# Nanobody substitutions against the plasmid maintenance system killer protein

The nanobody covers a largely helical face of the bacterial plasmid maintenance system killer protein. Two phenylalanines and their small neighbours form a hydrophobic patch there, bordered by lysine and arginine side chains at one end and glutamate, threonine and glutamine at the other.

Target sequence: MIRTIKHTGLKRLFERDETKGLPADKIKRIKAILFALETATSPEQLNLFPGARVHPLKGDLKGYWSASVSGNWRIIFRYDEGDVYDVDLVDYH

Starting nanobody: QVQLQESGGGLVQAGGSLRLSCAASGYDGILDLAGWYRQAPGKEREFVAAITADGFTKYADSVKGRFTISRDNAKNTVYLQMNSLKPEDTAVYYCVAIATEGIYDLAYWGQGTQVTVSS

In silico complex, binder last:
């Protein structure tokens, strides 16, 4: 279950279905990742979906995971025993 | 394009039961993940239940033991059996499903169906 969301735009989308602050052409993809995060029992379950490329992060983001939205855009999150924390939307190069 | 249509909502007294249905059209495959969210007026949308294509289920703690999610892949339909209903279950219930379109999984949502539980 998603417990905390850091990104303000993701939080509005998740809680109120408001798209402000998010790329309009990626809303359906973002919603798919958020719904899958609600149901997943492990981060690897997201790799059942095409293009998710779920993997753990290193360095300053150790303990976080990454899922692909499109291009360099990612949803990152912490995972702990079936719950998801600190969900954020980032642009990696 | 995938379309989801909910049915089965209505008014029921506390302790009663309802069965919601969500029929998918415009998709030739099996839905990878399907489920239900609900939203009461003035509250945040909350997860209720989900089911994977292979039959794994997950429930919110507030509905465990009372609600059962199921699917019929031949009809591309998802069901939510709601038993022992309480006034706090009053909400609009939305069906959601993930379908693959090209190289990405995309989420689709129904318009919602009202469930009202009177005391």
């Amino acid at each position: 279950m998603i417990r905390t969301i850091k990104h303000t735009g993701l939080k509005r989308l998740f809680e109120r279905d408001e798209t402000k602050g998010l790329p309009a052409d990626k809303i359906k993809r973002i919603k798919a990742i958020l719904f899958a995060l609600e149901t997943a029992t492990s981060p690897e379950q997201l790799n059942l979906f095409p293009g998710a490329r779920v993997h753990p992060l290193k360095g300053d983001l150790k303990g976080y995971w990454s899922a692909s939205v499109s291009g360099n855009w990612r949803i990152i999150f912490r995972y702990d025993e079936g719950d998801v924390y600190d969900v954020d939307l980032v642009d990696y190069h | 394009q995938v379309q989801l249509q909910e049915s089965g909502g209505g008014l029921v007294q506390a302790g009663g039961s309802l069965r919601l249905s969500c029929a998918a059209s415009g998709y030739d495959g099996i839905l990878d993940l399907a489920g239900w969210y609900r939203q009461a007026p003035g509250k945040e949308r909350e997860f209720v239940a989900a089911i994977t294509a292979d039959g794994f289920t997950k429930y919110a703690d507030s509905v465990k033991g009372r609600f059962t999610i199921s699917r019929d892949n031949a009809k591309n339909t998802v069901y939510l059996q709601m038993n022992s209903l309480k006034p706090e279950d009053t909400a609009v219930y939305y069906c959601v499903a993930i379908a693959t379109e090209g190289i990405y999984d995309l989420a689709y949502w129904g318009q919602g169906t009202q469930v009202t539980v009177s005391s």

Numbering runs sequentially along each chain and follows no antibody scheme. Residues are the nanobody's unless marked as the target's. All structures and changes in binding described here come from computer prediction, with nothing measured in the lab.

At the start, Leu33, Tyr37, Ala50, Val96 and Ile98 surround target Phe35. CDR2 reaches target Glu38, Thr39 and Thr41, while CDR3 runs along target Lys28 and Arg29. Each step is made on, and compared with, the best design so far, called the parent.

## Step 1: glycine 35 to arginine, alanine 50 to arginine, tyrosine 104 to asparagine

This variant ranks far lower than the starting design. In the parent, Gly35 grazes target Phe35, Ala50 rests on target Phe35 and Thr39, and Tyr104 meets target Arg29 and Ser70. Two long, charged side chains may crowd the hydrophobic patch, but the variant has no reliable placement to confirm this.

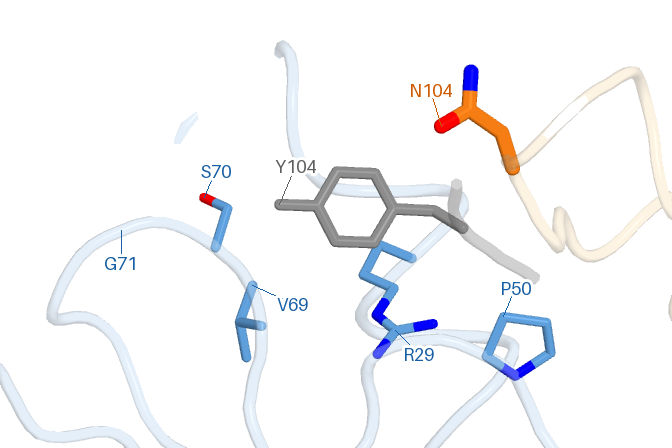
Tyrosine 104 (gray) to asparagine (orange), overlaid on the parent's pose, with target Arg29, Val69 and Ser70 in blue. Dashes in these pictures mark polar contacts in a single prediction; some don't hold up in repeat predictions, and the text doesn't count them.

## Step 2: aspartate 32 to tyrosine, glycine 35 to glutamate

The pair comes out far behind in the prediction, with no dependable binding geometry. Asp32 originally lies against target Phe49, where an aromatic ring could be reasonable. Burying glutamate beside target Phe35 seems the likelier problem, although the two effects cannot be separated.

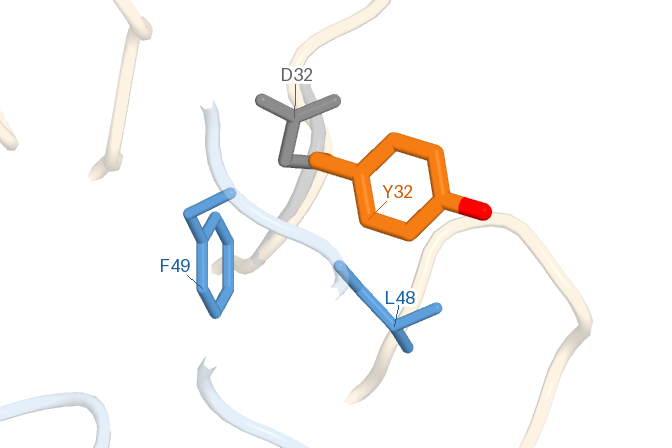
Aspartate 32 to tyrosine, overlaid on the parent's pose beside target Leu48 and Phe49.

## Step 3: phenylalanine 56 to tyrosine, valine 96 to phenylalanine

Together these substitutions rank far lower, and the nanobody's position becomes uncertain. Phe56, which touches target Thr41, gains only a hydroxyl. Val96 sits directly against target Phe35, where there may be no room for another ring.

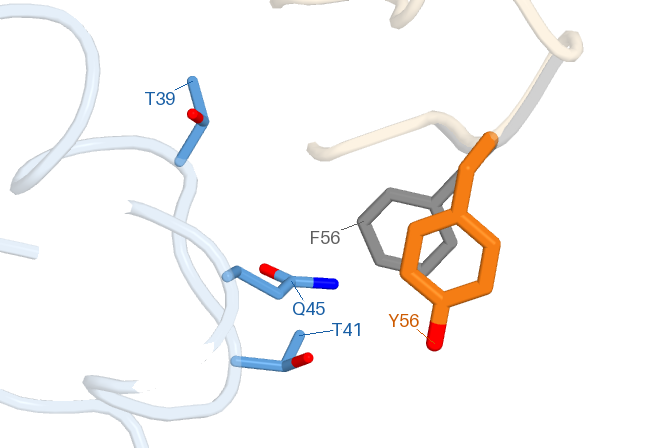
Phenylalanine 56 to tyrosine, shown in the parent's pose with target Thr39, Thr41 and Gln45.

## Step 4: aspartate 105 to glutamate

Glutamate at 105 ranks far higher, and the variant becomes the parent. Like aspartate, it makes a backbone hydrogen bond to target Arg29 and touches target Phe49. Its extra methylene apparently gives the carboxylate the reach for a new salt bridge with that arginine, while packing against target Pro50 drops away.

Elsewhere, Thr52 gains contact with target Leu48. Asp32 and Leu33 lose theirs with target Phe49, as does Phe47 with target Thr39.

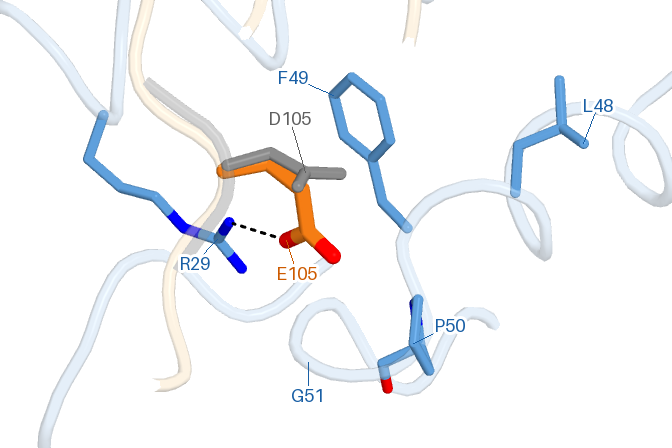
Aspartate 105 to glutamate, with target Arg29, Phe49 and Pro50.

## Step 5: tyrosine 104 to arginine

With arginine at 104, the design comes out behind its new parent. The tyrosine's packing against target Arg29 and Ser70 gives way to a positive charge close to target Arg29. Repulsion between the two arginines is a plausible cause.

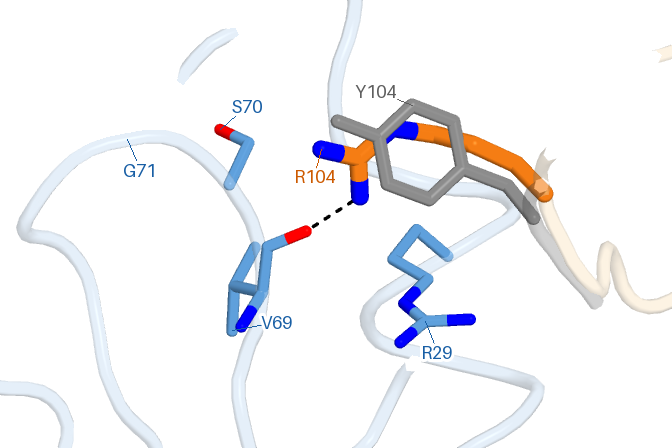
Tyrosine 104 to arginine, near target Arg29, Val69 and Ser70.

## Step 6: glycine 35 to arginine, phenylalanine 56 to methionine, alanine 107 to lysine

The prediction puts this combination far behind and cannot place it reliably. In the parent, Ala107 shares a backbone hydrogen bond with target Lys28 and fits against target Lys31 and Ala32, so a lysine would face like charges. Arginine may also crowd target Phe35, and methionine removes the ring that meets target Thr41 and Gln45.

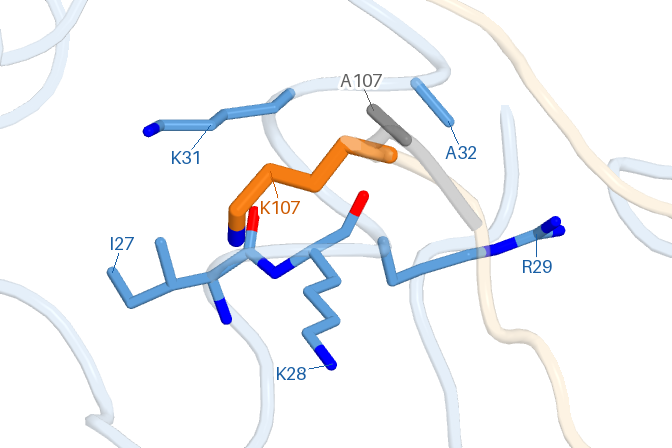
Alanine 107 to lysine, superimposed on the parent's pose with target Lys28, Lys31 and Ala32.

## Step 7: glycine 35 to proline, leucine 106 to phenylalanine

This pair ranks far lower and yields no trustworthy complex. Proline restricts the backbone and removes an amide hydrogen, which could distort the nanobody next to target Phe35. A rigid ring may also fit poorly where Leu106 lies along target Lys28 and Arg29.

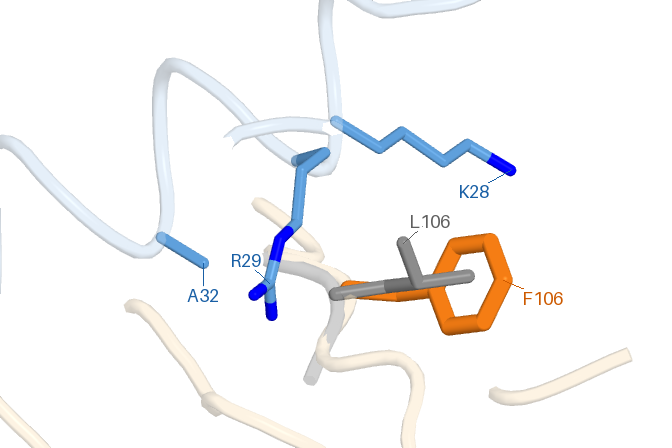
Leucine 106 to phenylalanine, placed in the parent's pose beside target Lys28, Arg29 and Ala32.

## Step 8: leucine 33 to asparagine, glycine 35 to tyrosine, isoleucine 98 to valine

The triple substitution falls far behind in the prediction, leaving its contacts unresolved. The parent's Leu33 covers target Phe35, Ala36 and Thr39, and Ile98 covers target Ala32, Phe35 and Phe49. A polar residue at 33 or a bulky one at 35 could disrupt this cluster; the valine's share is unknown.

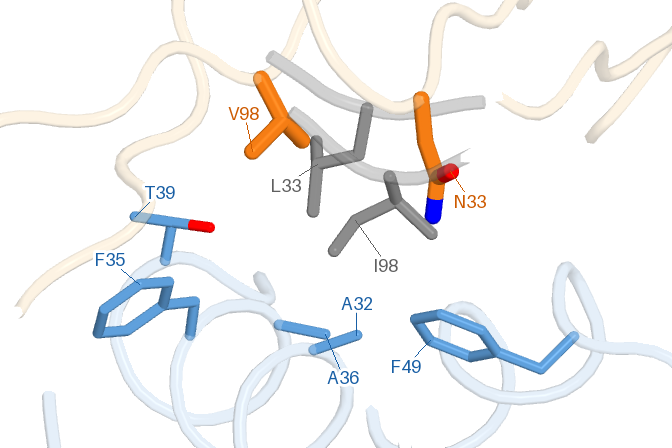
Leucine 33 to asparagine and isoleucine 98 to valine, with target Ala32, Phe35, Thr39 and Phe49.

## Step 9: lysine 58 to glutamine, valine 96 to isoleucine

Though chemically modest, these changes rank far lower, and no clear docking emerges. Lys58 hydrogen bonds to the backbone of target Glu38 and Ala40, which a shorter, neutral glutamine may not reach. Isoleucine's extra carbon could equally be too much against target Phe35.

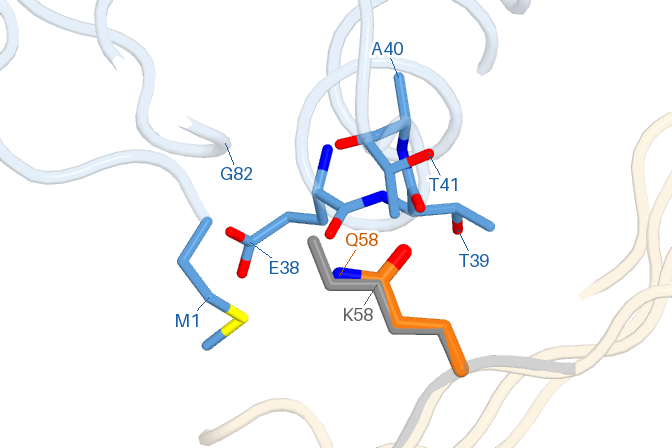
Lysine 58 to glutamine, overlaid on the parent's pose near target Glu38, Thr39 and Ala40.

## Step 10: aspartate 32 to asparagine, phenylalanine 56 to arginine, isoleucine 103 to glycine

This set comes out ahead, and all three substitutions join Glu105 in the parent. Where Asp32 only brushes target Phe49, Asn32 settles against it and hydrogen bonds to the backbone of target Leu48. An amide can donate a hydrogen bond that a carboxylate cannot, which may contribute, though no variant isolates it.

Arg56 gives up the ring's packing and merely skims target Gln45 and Leu48. Position 103 stays in marginal contact with target Gly51, and Phe47 regains target Thr39.

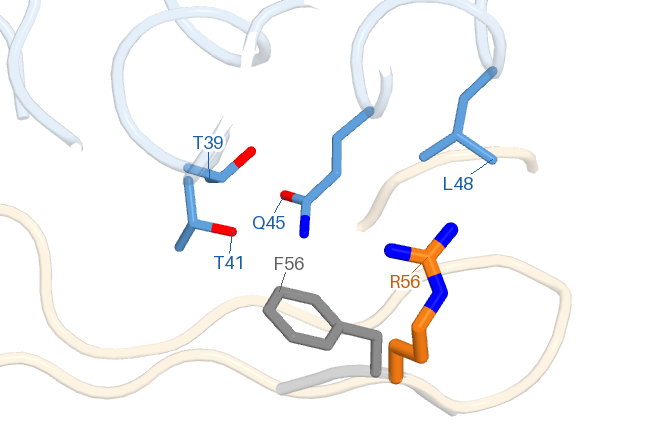
Phenylalanine 56 to arginine, with target Thr41, Gln45 and Leu48.

## Step 11: arginine 56 to phenylalanine, glutamate 105 to arginine, alanine 107 to arginine

The variant ranks far lower, without a credible bound arrangement. Phenylalanine at 56 is present in earlier parents, so suspicion falls on the new arginines. One reverses the charge that pairs with target Arg29, and the other adds bulk and positive charge near target Lys28 and Lys31.

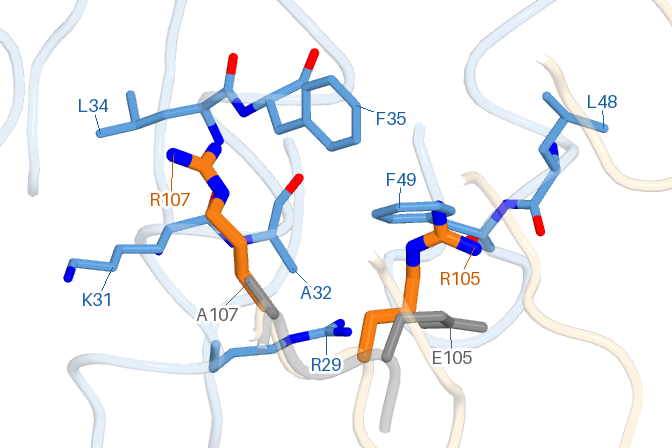
Glutamate 105 to arginine and alanine 107 to arginine, in the parent's pose with target Arg29, Lys31 and Phe49.

## Step 12: glutamate 105 to serine, alanine 107 to valine

These two leave the design far behind in the prediction, with its placement in doubt. Serine cannot form the salt bridge to target Arg29. A branched valine against target Lys31 and Ala32 might also strain the backbone hydrogen bond to target Lys28.

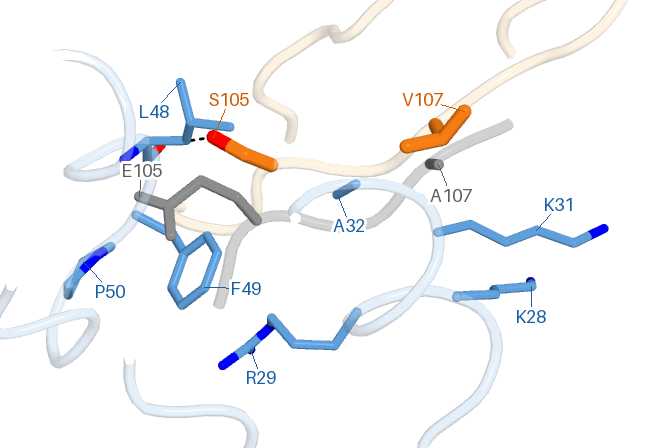
Glutamate 105 to serine and alanine 107 to valine, with target Lys28, Arg29, Lys31 and Ala32.

## Step 13: alanine 34 to valine, arginine 56 to leucine

The result ranks lower than the parent. Both positions make only glancing contact before and after, 34 with target Phe35 and 56 with target Gln45, so the effect may be indirect. Asn32 loses its hold on target Leu48 and Phe49, and Thr52 leaves target Leu48, while Arg45 gains a backbone hydrogen bond with target Glu15.

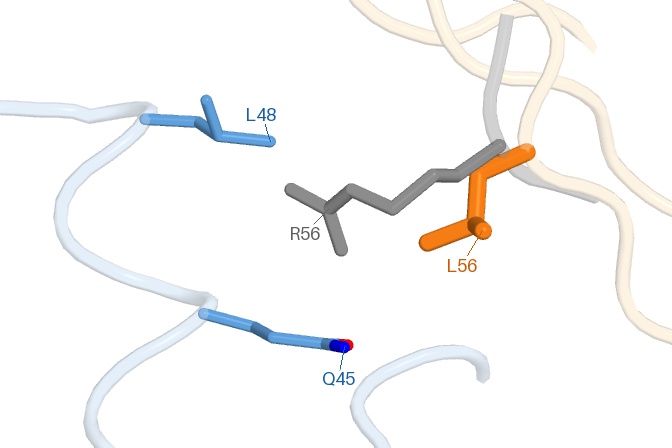
Arginine 56 to leucine, beside target Gln45 and Leu48.

## Step 14: tyrosine 104 to proline, leucine 106 to lysine

Here the design comes out far behind, and its position cannot be trusted. Proline replaces the ring lying on target Arg29 and Ser70 and may reshape CDR3. Lysine brings a probably repulsive charge to the spot where Leu106 meets target Lys28 and Arg29.

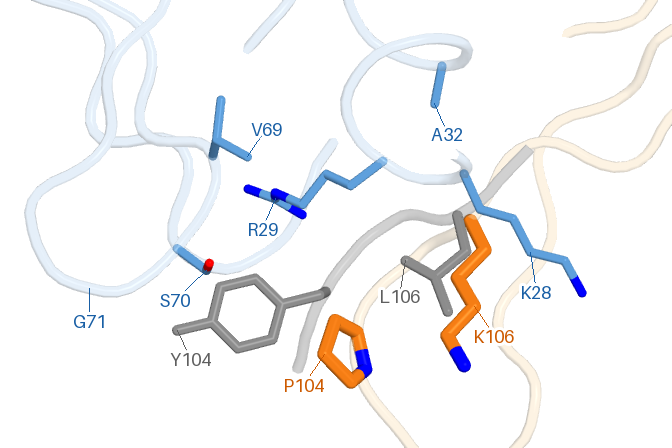
Tyrosine 104 to proline and leucine 106 to lysine, with target Lys28, Arg29 and Ser70.

## Step 15: isoleucine 98 to tryptophan, tyrosine 104 to serine

A far lower rank follows, with no well-defined complex. Ile98 fits among target Ala32, Phe35 and Phe49, a space that tryptophan probably overfills. Serine also removes the ring at 104, and its separate effect is unknown.

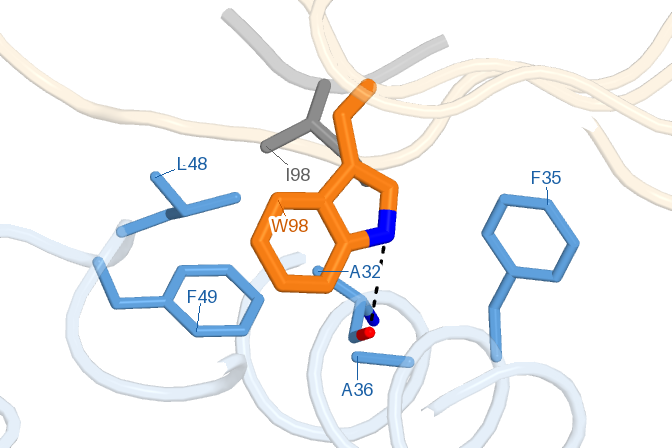
Isoleucine 98 to tryptophan, superimposed on the parent's pose among target Ala32, Phe35 and Phe49.

## Step 16: glycine 103 to tyrosine, leucine 106 to isoleucine

The prediction places this pair far behind. Local contacts hardly change: Tyr103 still grazes target Gly51, and Ile106 still lies on target Lys28 and Arg29. Asn32 and Thr52 lose their respective hydrogen bond and packing with target Leu48, but the contacts do not fully explain so large a drop.

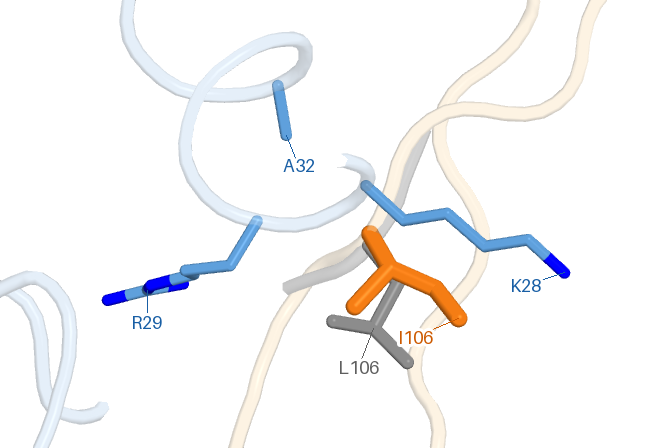
Leucine 106 to isoleucine, with target Lys28, Arg29 and Ala32.

## Step 17: threonine 52 to aspartate, isoleucine 98 to threonine

This variant ranks lower. Asp52 leaves target Leu48 and only just reaches target Gln45. Thr98 keeps the contacts with target Ala32, Phe35 and Phe49, though its hydroxyl probably suits those nonpolar neighbours poorly. Asn32 also releases target Leu48 and Phe49, and Glu105 loses its salt bridge, so several losses may add up.

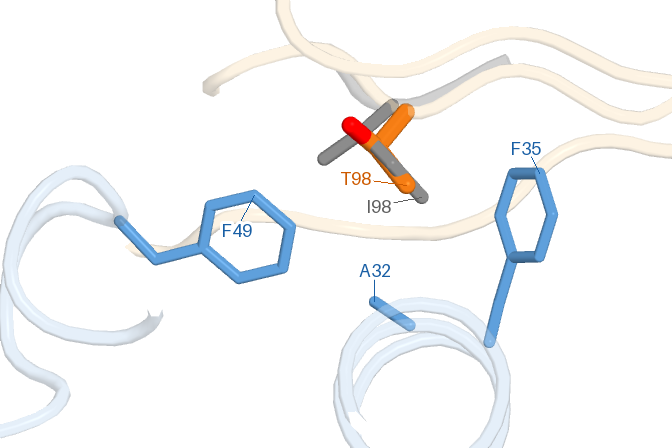
Isoleucine 98 to threonine, among target Ala32, Phe35 and Phe49.

## Step 18: tyrosine 108 to aspartate

Aspartate at 108 comes out far behind. It forms a salt bridge with target Lys31 but gives up the tyrosine's packing against target Lys28. Further away, Asn32 loses target Leu48 and Phe49, and Thr52 loses target Leu48. The new charge pair apparently comes with a shift that costs more than it returns.

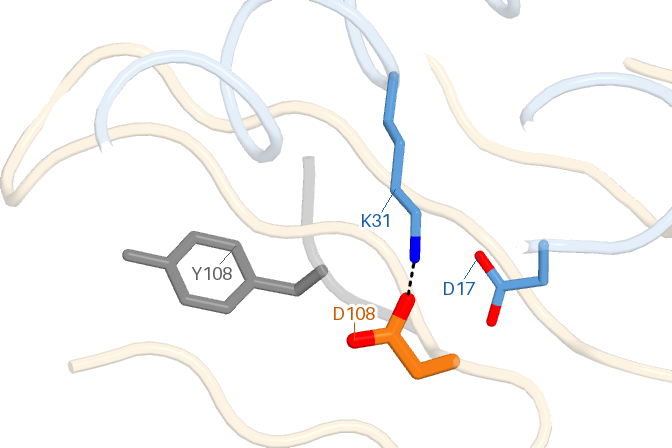
Tyrosine 108 to aspartate, with the parent overlaid on the variant's pose near target Asp17 and Lys31.

## Step 19: isoleucine 98 to valine, tyrosine 104 to glutamine

The pair ranks higher, and both substitutions are kept. Val98 retains contact with target Ala32, Phe35 and Phe49 using a smaller nonpolar side chain. Gln104 only skims target Arg29, Val69 and Ser70, and Phe47 loses target Thr39. These contacts do not explain the gain or assign it to either change, but they suggest the ring at 104 is dispensable.

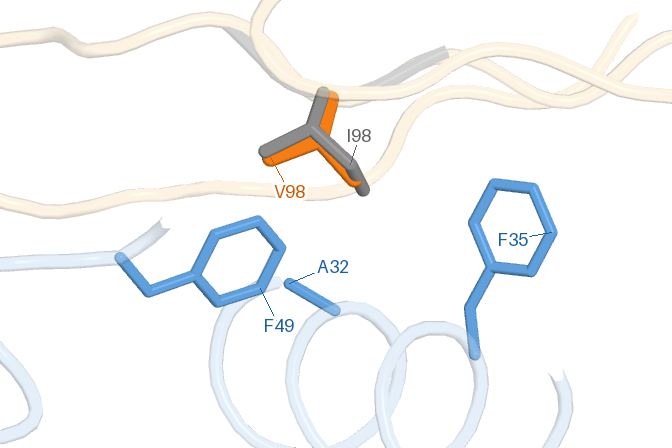
Isoleucine 98 to valine, with target Ala32, Phe35 and Phe49.

## The resulting design

The step 19 variant is the best overall and ranks far higher than the start. It carries Asn32, Arg56, Val98, Gly103, Gln104 and Glu105, and its interface is predicted with confidence.

Final nanobody: QVQLQESGGGLVQAGGSLRLSCAASGYDGILNLAGWYRQAPGKEREFVAAITADGRTKYADSVKGRFTISRDNAKNTVYLQMNSLKPEDTAVYYCVAVATEGGQELAYWGQGTQVTVSS

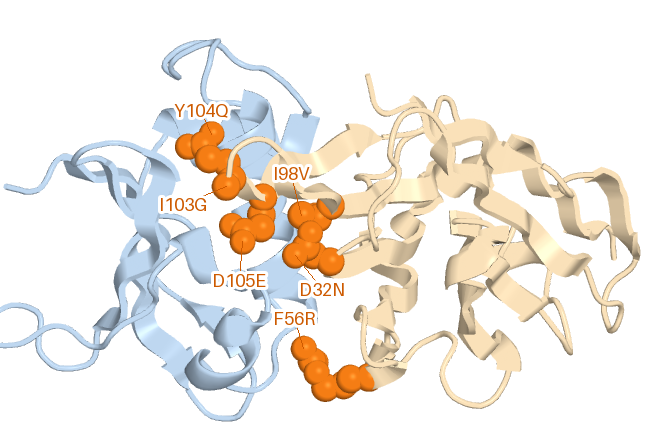
The whole final complex, with the target pale blue, the nanobody pale orange and side chains that differ from the start as orange spheres.

## What this target wants from a binder

The predictions favor a snug hydrophobic cluster around target Phe35, made of Leu33, Tyr37, Ala50, Val96 and Val98. Every variant that replaces Gly35 or enlarges position 50, 96 or 98 ranks far lower. Those substitutions always come with others, so keeping these positions compact is an inference from the pattern.

At the target's basic edge, the best-supported choice is Glu105, an acid long enough to pair with target Arg29. Leu106 and Tyr108 supply packing against target Lys28, and a small Ala107 hydrogen bonds to its backbone. Position 104 accepts a neutral tyrosine or glutamine.

Around the rim, the favored design uses hydrogen bond donors: Lys58 for the backbone of target Glu38, and Arg56, which reaches target Gln45 in the final model. A neutral Asn32 rests against target Phe49.

The predictions argue against bulk or charge in the central cluster, positive charge at positions 104 to 107, and trading Tyr108's packing for a salt bridge.